# Reshaping an antibody against a WXG100 protein

Our target was a WXG100 family type VII secretion target from Streptosporangiales. The site lay mostly on helices, with a few loop residues, and mixed hydrophobic side chains with polar and charged ones.

The target sequence: MPIKHQLLREAAEKEALADTFTRYAKTLAVVFDGIPAQQRGGESYWKGPAAERYQAHAVQLRSQIGNLETGCLATAENLRRRARQLREEAAQAPDPM

The starting antibody Fv: VH: QVQLQQSDAELVKPGASVKISCKASGYTFTDYDMHWAKQKPEQGLEWIGYIRPHGGGIKYNEKFKGKATLTADKSSSTAYMQLNSLTSEDSAVYFCKRFALDHWGQGTTLTVSS VL: DIQMTQSPASLSVSVGETVTITCRASENVYNSVAWYQQKQGKSPQLLVYAASNLLDGVPSRFSGSGSGTQYSLKINSLQSEDFGSYYCQHHLFSPVTFGGGTRLEIK

Every structure and binding outcome here came from computation rather than experiment. Numbering runs sequentially along each chain. Antibody residues carry VH or VL, and unlabelled residues belong to the target.

At the start, VH Asp31, VH Arg52 and VH Arg98 formed salt bridges with Lys26, Asp33 and Glu77, respectively. CDR-H3 covered Thr70, Leu73 and Ala74, while CDR-L1 and CDR-L3 gathered around Val59, Arg62 and Ser63. Each mutant was built from, and compared with, the best design so far, which I'll call the working design.

## VH F99I and VL Y30D

This first pair was predicted to be neutral. In CDR-H3, VH Phe99 had rested against Glu69 and Leu73, whereas isoleucine only grazed Leu73. In CDR-L1, VL Asp30 gave up the tyrosine's packing on Val59 and Gln60 but hydrogen-bonded to Ser63. New polar contacts may have offset the lost packing, and the starting design stayed.

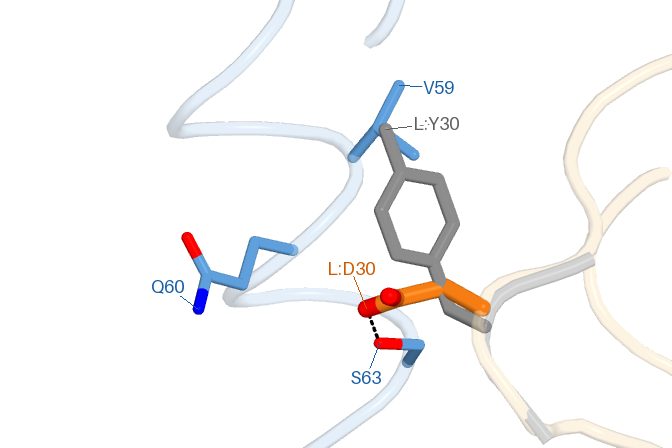
VL Y30D is shown with the old side chain gray, the new one orange, and target residues Val59, Gln60 and Ser63 blue. Here and below, any dashes link polar atoms that lie close in one sampled model; the text follows the consensus of the predictions, so the two can differ.

## VH Y32R, VH Y50S and VL Y49G

Computed binding went down sharply when these three tyrosines were replaced. VH Tyr32 had touched Thr22 and Leu73 and hydrogen-bonded to Arg80, VH Tyr50 had bonded to Asp33, and the framework's VL Tyr49 had covered Thr70 and Ala74. The mutant could not be placed reliably, so no single loss could be blamed.

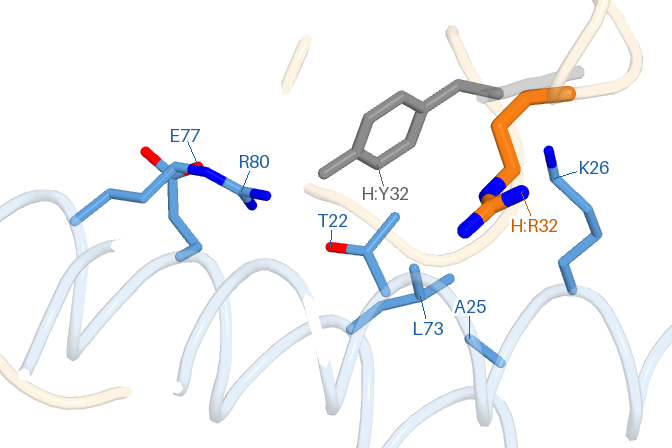
VH Y32R appears with Thr22, Leu73, Glu77 and Arg80.

## VL Y30G and VL L92I

With these two replacements, predicted affinity increased, and both entered the working design. In CDR-L3, VL Ile92 kept the leucine's backbone hydrogen bond to Arg62 and its contact with Ser63, adding packing against Val59 and Arg62. VL Gly30 hardly reached the target, but VL Asn28 now met Val59 and the VL Asn31 backbone bonded to Ser63. Removing the ring perhaps let its neighbours settle closer, outweighing losses that included the salt bridge from VL Asp56 to Arg81.

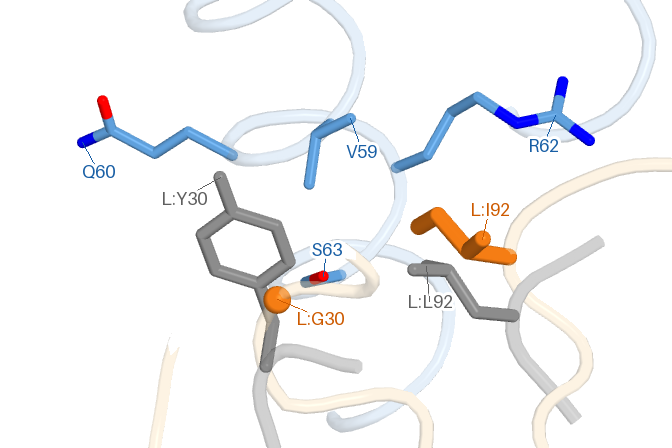
VL L92I and VL Y30G are drawn beside Val59, Arg62 and Ser63.

## VH A100Q, VL G30P, VL S32D and VL I92Y

This mutant was expected to be a much weaker binder, and it yielded no dependable complex. VH Ala100, VL Gly30 and VL Ser32 had only brushed the target, while VL Ile92 had packed against Val59, Arg62 and Ser63. Tyrosine may have crowded that patch, or proline may have distorted CDR-L1.

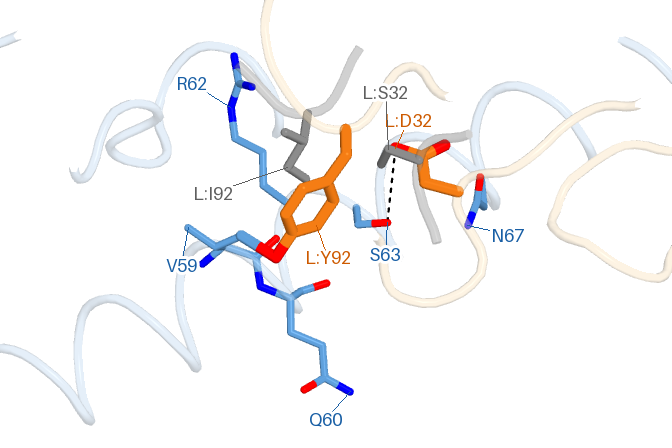
VL I92Y and VL S32D appear with Val59, Arg62, Ser63 and Asn67.

## VH D31Y, VL N28K and VL Y49I

Here predicted affinity decreased steeply. In CDR-H1, VH Tyr31 still lay against Thr22 and Lys26 and also reached Arg80, but it could not form the aspartate's salt bridge to Lys26. VL Lys28 loosened the contact with Val59, while VL Ile49 still covered Thr70. The missing charge pair was a plausible contributor, though it was not tested alone.

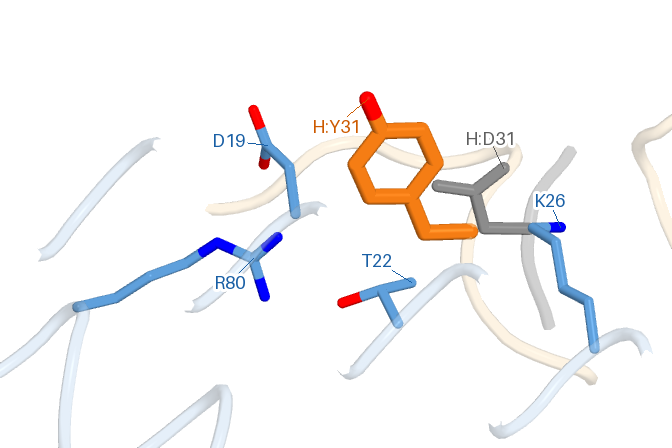
VH D31Y is shown near Thr22, Lys26 and Arg80.

## VH H54F, VH A100P, VL N31T and VL F93Y

Together, these replacements were predicted to strengthen binding, and all four were carried forward. In CDR-H2, VH His54 had made no stable contact, whereas phenylalanine lay against Lys26 and Ala29. VH Pro100 turned the alanine's glancing touch into packing on Glu69, Thr70 and Leu73. VL Thr31 added a hydrogen bond to Asn67, and VL Tyr93 kept the phenylalanine's partners, Ala37, Val59 and Arg62.

Elsewhere, the VH Thr30 backbone bonded to Lys26, and VH Tyr32 took over from VH His103 in bonding to Glu77. Burying more nonpolar surface probably helped, but the credit belonged to the set.

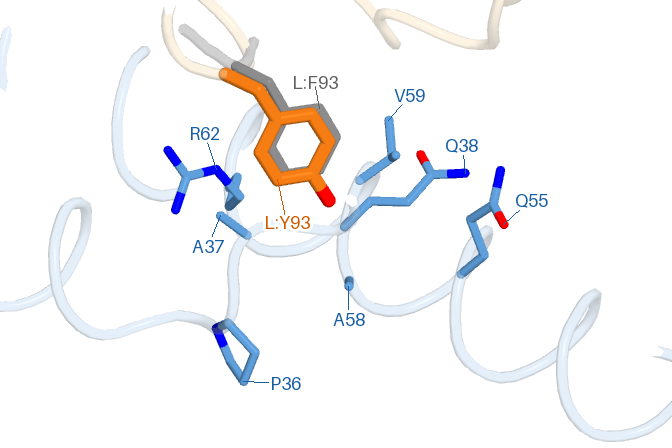
VL F93Y appears with Ala37, Val59 and Arg62.

## VL S32L, VL L55A and VL H91N

Computed binding went up, and this trio joined the working design. In CDR-L1, VL Ser32 had hydrogen-bonded to Ser63; leucine instead spread across Phe32, Ser63 and Gly66. An aromatic ring and a glycine offer a natural seat for a hydrophobic side chain, which may explain the gain.

VL position 55 stayed clear of the target and VL position 91 still only skimmed Phe32, although either could have acted indirectly. VL Asp56 also regained its salt bridge to Arg81.

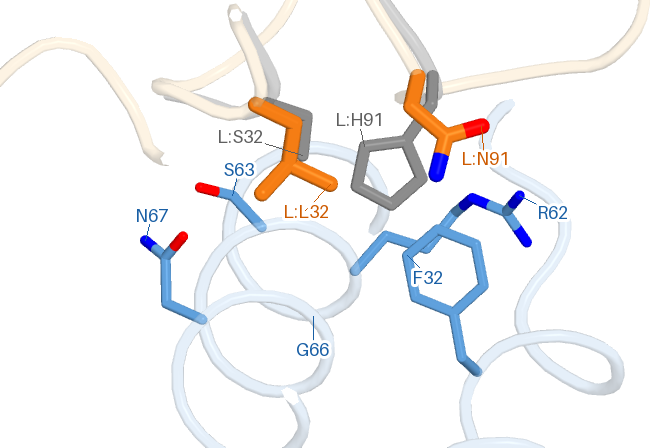
VL S32L and VL H91N are drawn with Phe32, Ser63 and Gly66.

## VH D31S, VH Y32G, VL Y49Q and VL Y93W

This combination was predicted to be strongly deleterious, with no trustworthy binding geometry. It removed the charge that paired with Lys26, the ring that met Leu73 and Glu77, and the ring over Thr70. Amid those losses, the fit of the larger VL Trp93 could not be judged.

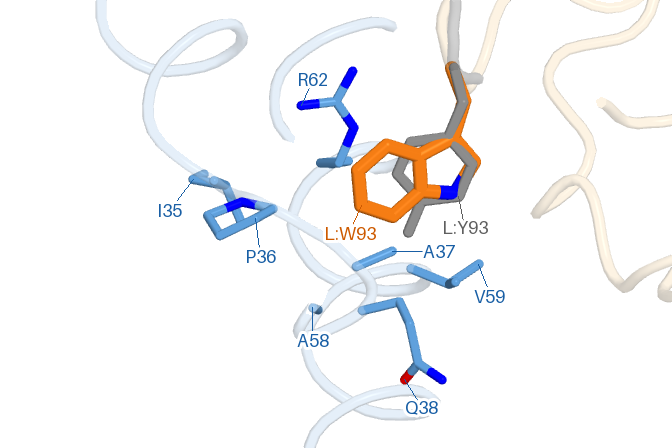
VL Y93W is overlaid on the earlier design's pose near Ala37, Val59 and Arg62.

## VH T30V and VL L32E

Predicted affinity decreased greatly for this pair. VL Glu32 kept only Ser63 of the leucine's partners, losing Phe32 and Gly66, and VH Val30 lost the backbone hydrogen bond to Lys26. The salt bridge to Arg81 disappeared too. A carboxylate is costly to strip of water, so it probably suited the patch around Phe32 poorly.

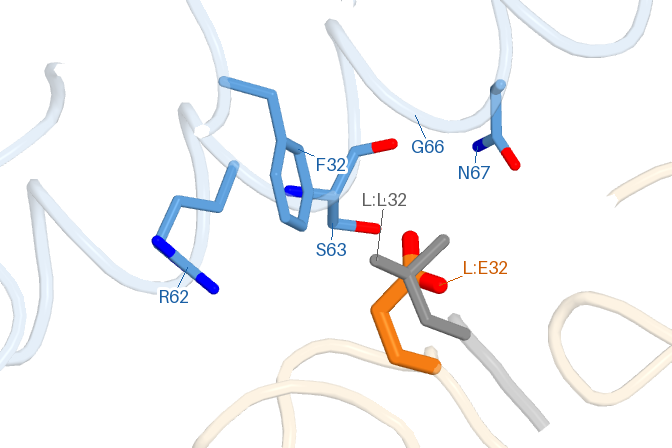
VL L32E is shown beside Phe32, Ser63 and Gly66.

## VL G30L, VL I92R and VL Y93L

These replacements were predicted to weaken binding severely, and the mutant's placement was uncertain. VL Ile92 and VL Tyr93 had both leaned on Val59 and Arg62. The new arginine might have repelled Arg62, while the leucines added bulk to CDR-L1 and took a ring from CDR-L3.

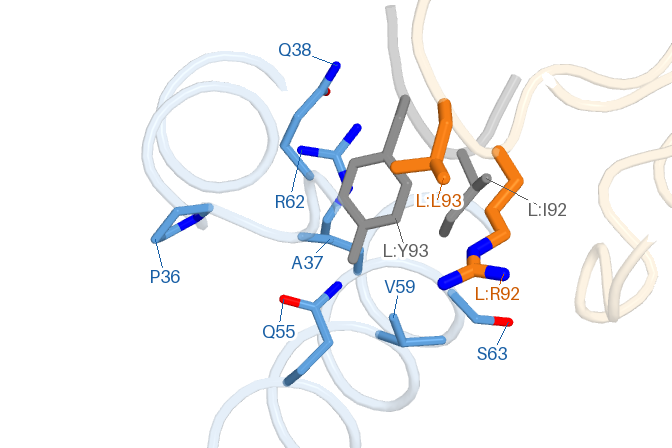
VL Y93L and VL I92R appear with Ala37, Val59, Arg62 and Ser63.

## VH R98Y and VL I92P

Computed binding went far down, leaving no reliable structure to inspect. Tyrosine could not reproduce the salt bridge from VH Arg98 to Glu77. Proline, which restricts the backbone and lacks an amide hydrogen, may have disturbed the backbone bond that VL Ile92 had made to Arg62.

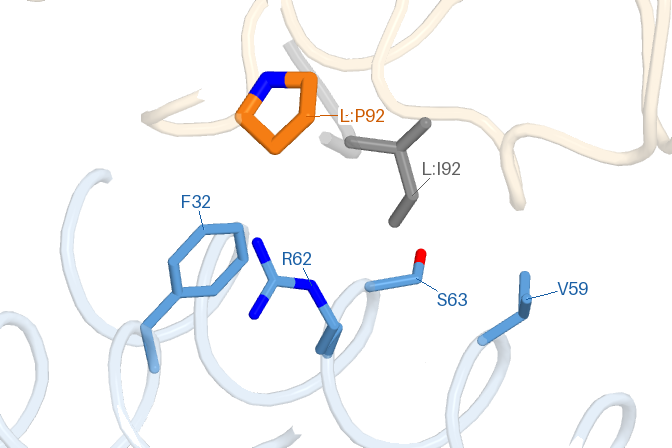
VL I92P is laid onto the earlier design's pose beside Val59, Arg62 and Ser63.

## VH D31E, VH Y32T and VL Y93R

This mutant was expected to be a weaker binder. The longer VH Glu31 paired with Arg80 instead of Lys26, so keeping the charge did not keep the partner. VH Thr32 scarcely reached Leu73 and lost the bond to Glu77. VL Arg93 held Ala37 but left Val59 and Arg62, possibly repelled by the latter.

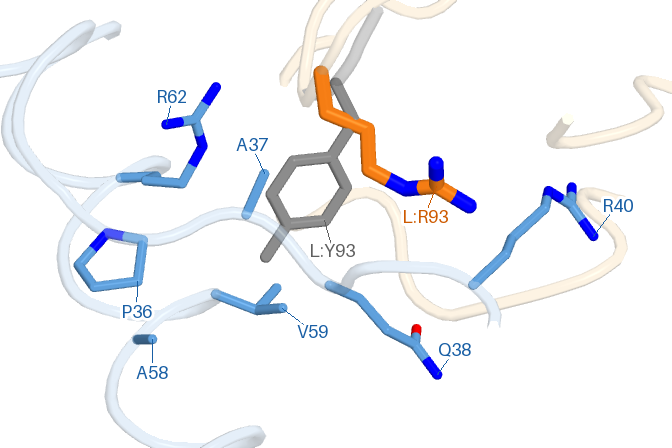
VL Y93R is drawn with Ala37, Val59 and Arg62.

## VH L101P, VL T31N and VL L32M

A large decrease in predicted affinity followed these replacements. In CDR-H3, VH Leu101 had covered Thr70, Leu73 and Ala74, but proline merely grazed Glu77. VL Asn31 lost the threonine's hydrogen bonds to Ser63 and Asn67. Because VL Met32 preserved the leucine's contacts, the other two changes seemed the likelier causes.

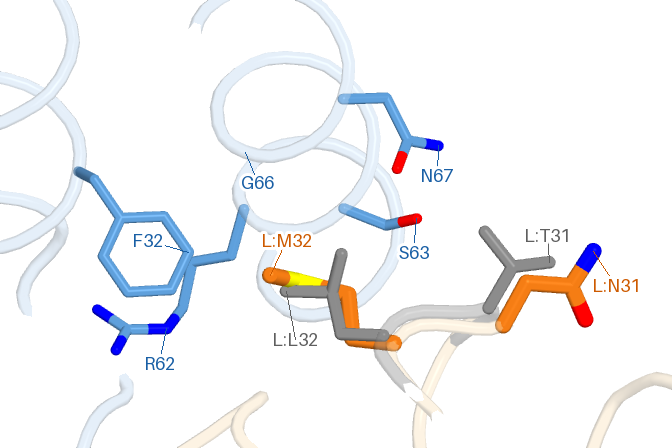
VL L32M and VL T31N appear with Phe32, Ser63, Gly66 and Asn67.

## VH L101F, VH D102A, VL Y93F and VL V96Y

Computed binding was about unchanged, and the working design stood. VH Phe101 covered the same patch as leucine, and VH position 102 made no lasting contact either way. VL Phe93 added Gln55 and Ala58 to the tyrosine's partners, while VL Tyr96 just reached the target. CDR-L1, however, lost hydrogen bonds to Ser63 and Asn67 and packing on Gly66, perhaps cancelling the gains.

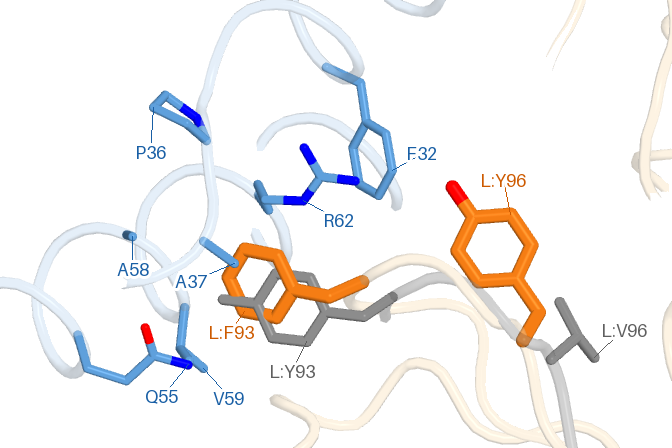
VL Y93F and VL V96Y are shown with Phe32, Gln55, Ala58, Val59 and Arg62.

## VH Y50H, VH P100M, VL G30K and VL Y93I

This set was predicted to be highly deleterious, and no convincing complex emerged. It replaced the tyrosine bonded to Asp33, the proline on Thr70 and Leu73, the glycine near Val59, and the ring against Ala37, Val59 and Arg62. Disturbing both chains' contacts at once may have been too much.

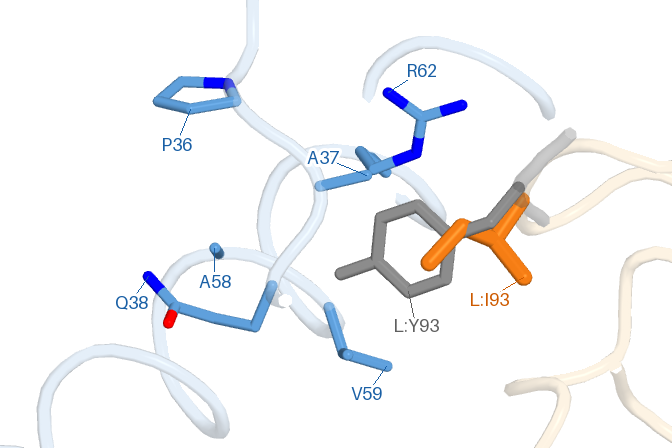
VL Y93I appears beside Ala37, Val59 and Arg62.

## VH R52Y, VH P100F, VH L101A and VL Y93L

The result was expected to be a far weaker binder, and its contacts could not be assigned. The charge that VH Arg52 had offered Asp33 was gone, as was the ring of VL Tyr93. Enlarging VH Pro100 while shrinking VH Leu101 may also have spoiled the fit over Thr70 and Leu73.

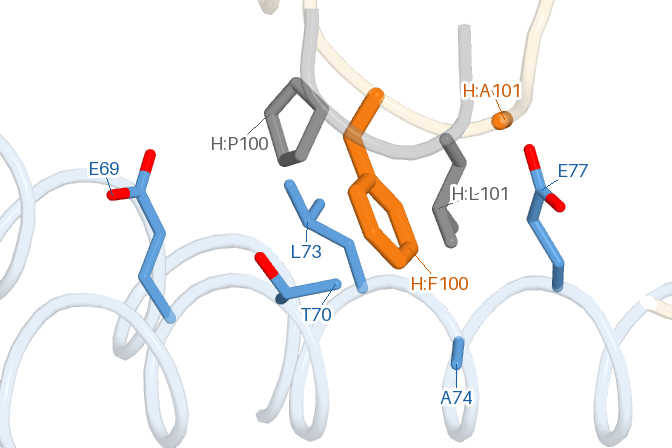
VH P100F and VH L101A are overlaid on the earlier design's pose near Thr70, Leu73 and Ala74.

## VH Y32R and VH L101I

Predicted affinity held roughly level, so neither replacement was kept. VH Arg32 still lay on Leu73 and exchanged the tyrosine's hydrogen bond to Glu77 for a salt bridge. VH Ile101 retained Thr70, Leu73 and Ala74. Arginine's long stem and polar tip apparently covered both of tyrosine's roles, suggesting that the earlier loss involving VH Y32R depended on its companions or its background.

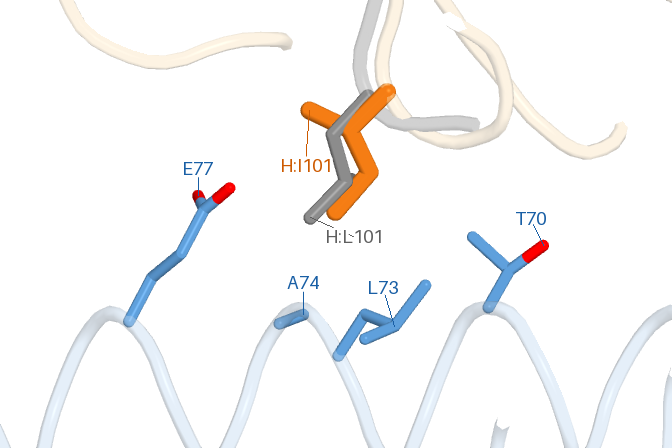
VH L101I is drawn with Thr70, Leu73, Ala74 and Glu77.

## VH T30W, VH R52I and VL T31Y

These three were predicted to weaken binding greatly, and the complex could not be modelled with confidence. Isoleucine removed the charge facing Asp33. The threonines had hydrogen-bonded to Lys26 from the VH backbone and to Ser63 and Asn67 from VL, and large rings may not have fitted there.

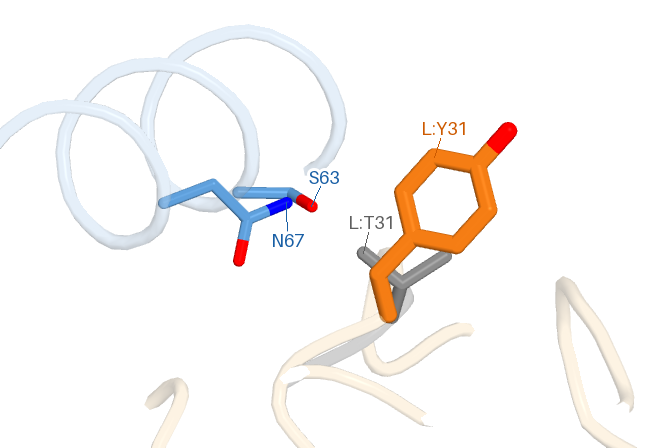
VL T31Y is superimposed on the earlier design's pose beside Ser63 and Asn67.

## What this target wanted

The best design combined VH H54F and A100P with VL Y30G, N31T, S32L, L55A, H91N, L92I and F93Y. Its interface was modelled confidently, and it was expected to be a much stronger binder than the start.

Its sequence: VH: QVQLQQSDAELVKPGASVKISCKASGYTFTDYDMHWAKQKPEQGLEWIGYIRPFGGGIKYNEKFKGKATLTADKSSSTAYMQLNSLTSEDSAVYFCKRFPLDHWGQGTTLTVSS VL: DIQMTQSPASLSVSVGETVTITCRASENVGTLVAWYQQKQGKSPQLLVYAASNLADGVPSRFSGSGSGTQYSLKINSLQSEDFGSYYCQHNIYSPVTFGGGTRLEIK

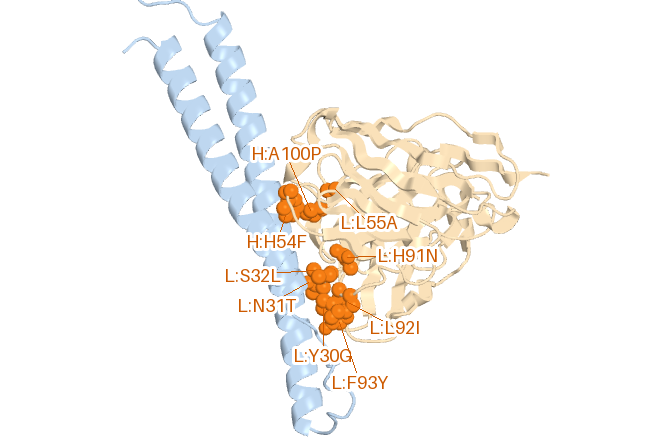
The final complex shows the target in pale blue and the binder in pale orange, with side chains that differ from the start as orange spheres.

So what did the predictions favor? First, hydrophobic cover: VH Pro100 and VH Leu101 over Thr70 and Leu73, VL Leu32 against Phe32 and Gly66, and VH Phe54 on Lys26 and Ala29. Around Val59 and Arg62, they favored VL Ile92 beside tyrosine or phenylalanine at VL position 93. Isoleucine and phenylalanine also appeared acceptable at VH position 101.

Second, they favored matched polar partners: VH Asp31 for Lys26, VH Tyr50 and VH Arg52 for Asp33, VH Arg98 for Glu77, and VL Thr31 for Ser63 and Asn67. VH position 32 suited a side chain reaching both Leu73 and Glu77.

Because replacements always came in groups, these preferences remained inferences. With that caution, the predictions favored avoiding broken VH salt bridges, charges at VL positions 32, 92 and 93, aliphatic residues at VL position 93, and proline at VH position 101 or VL position 92.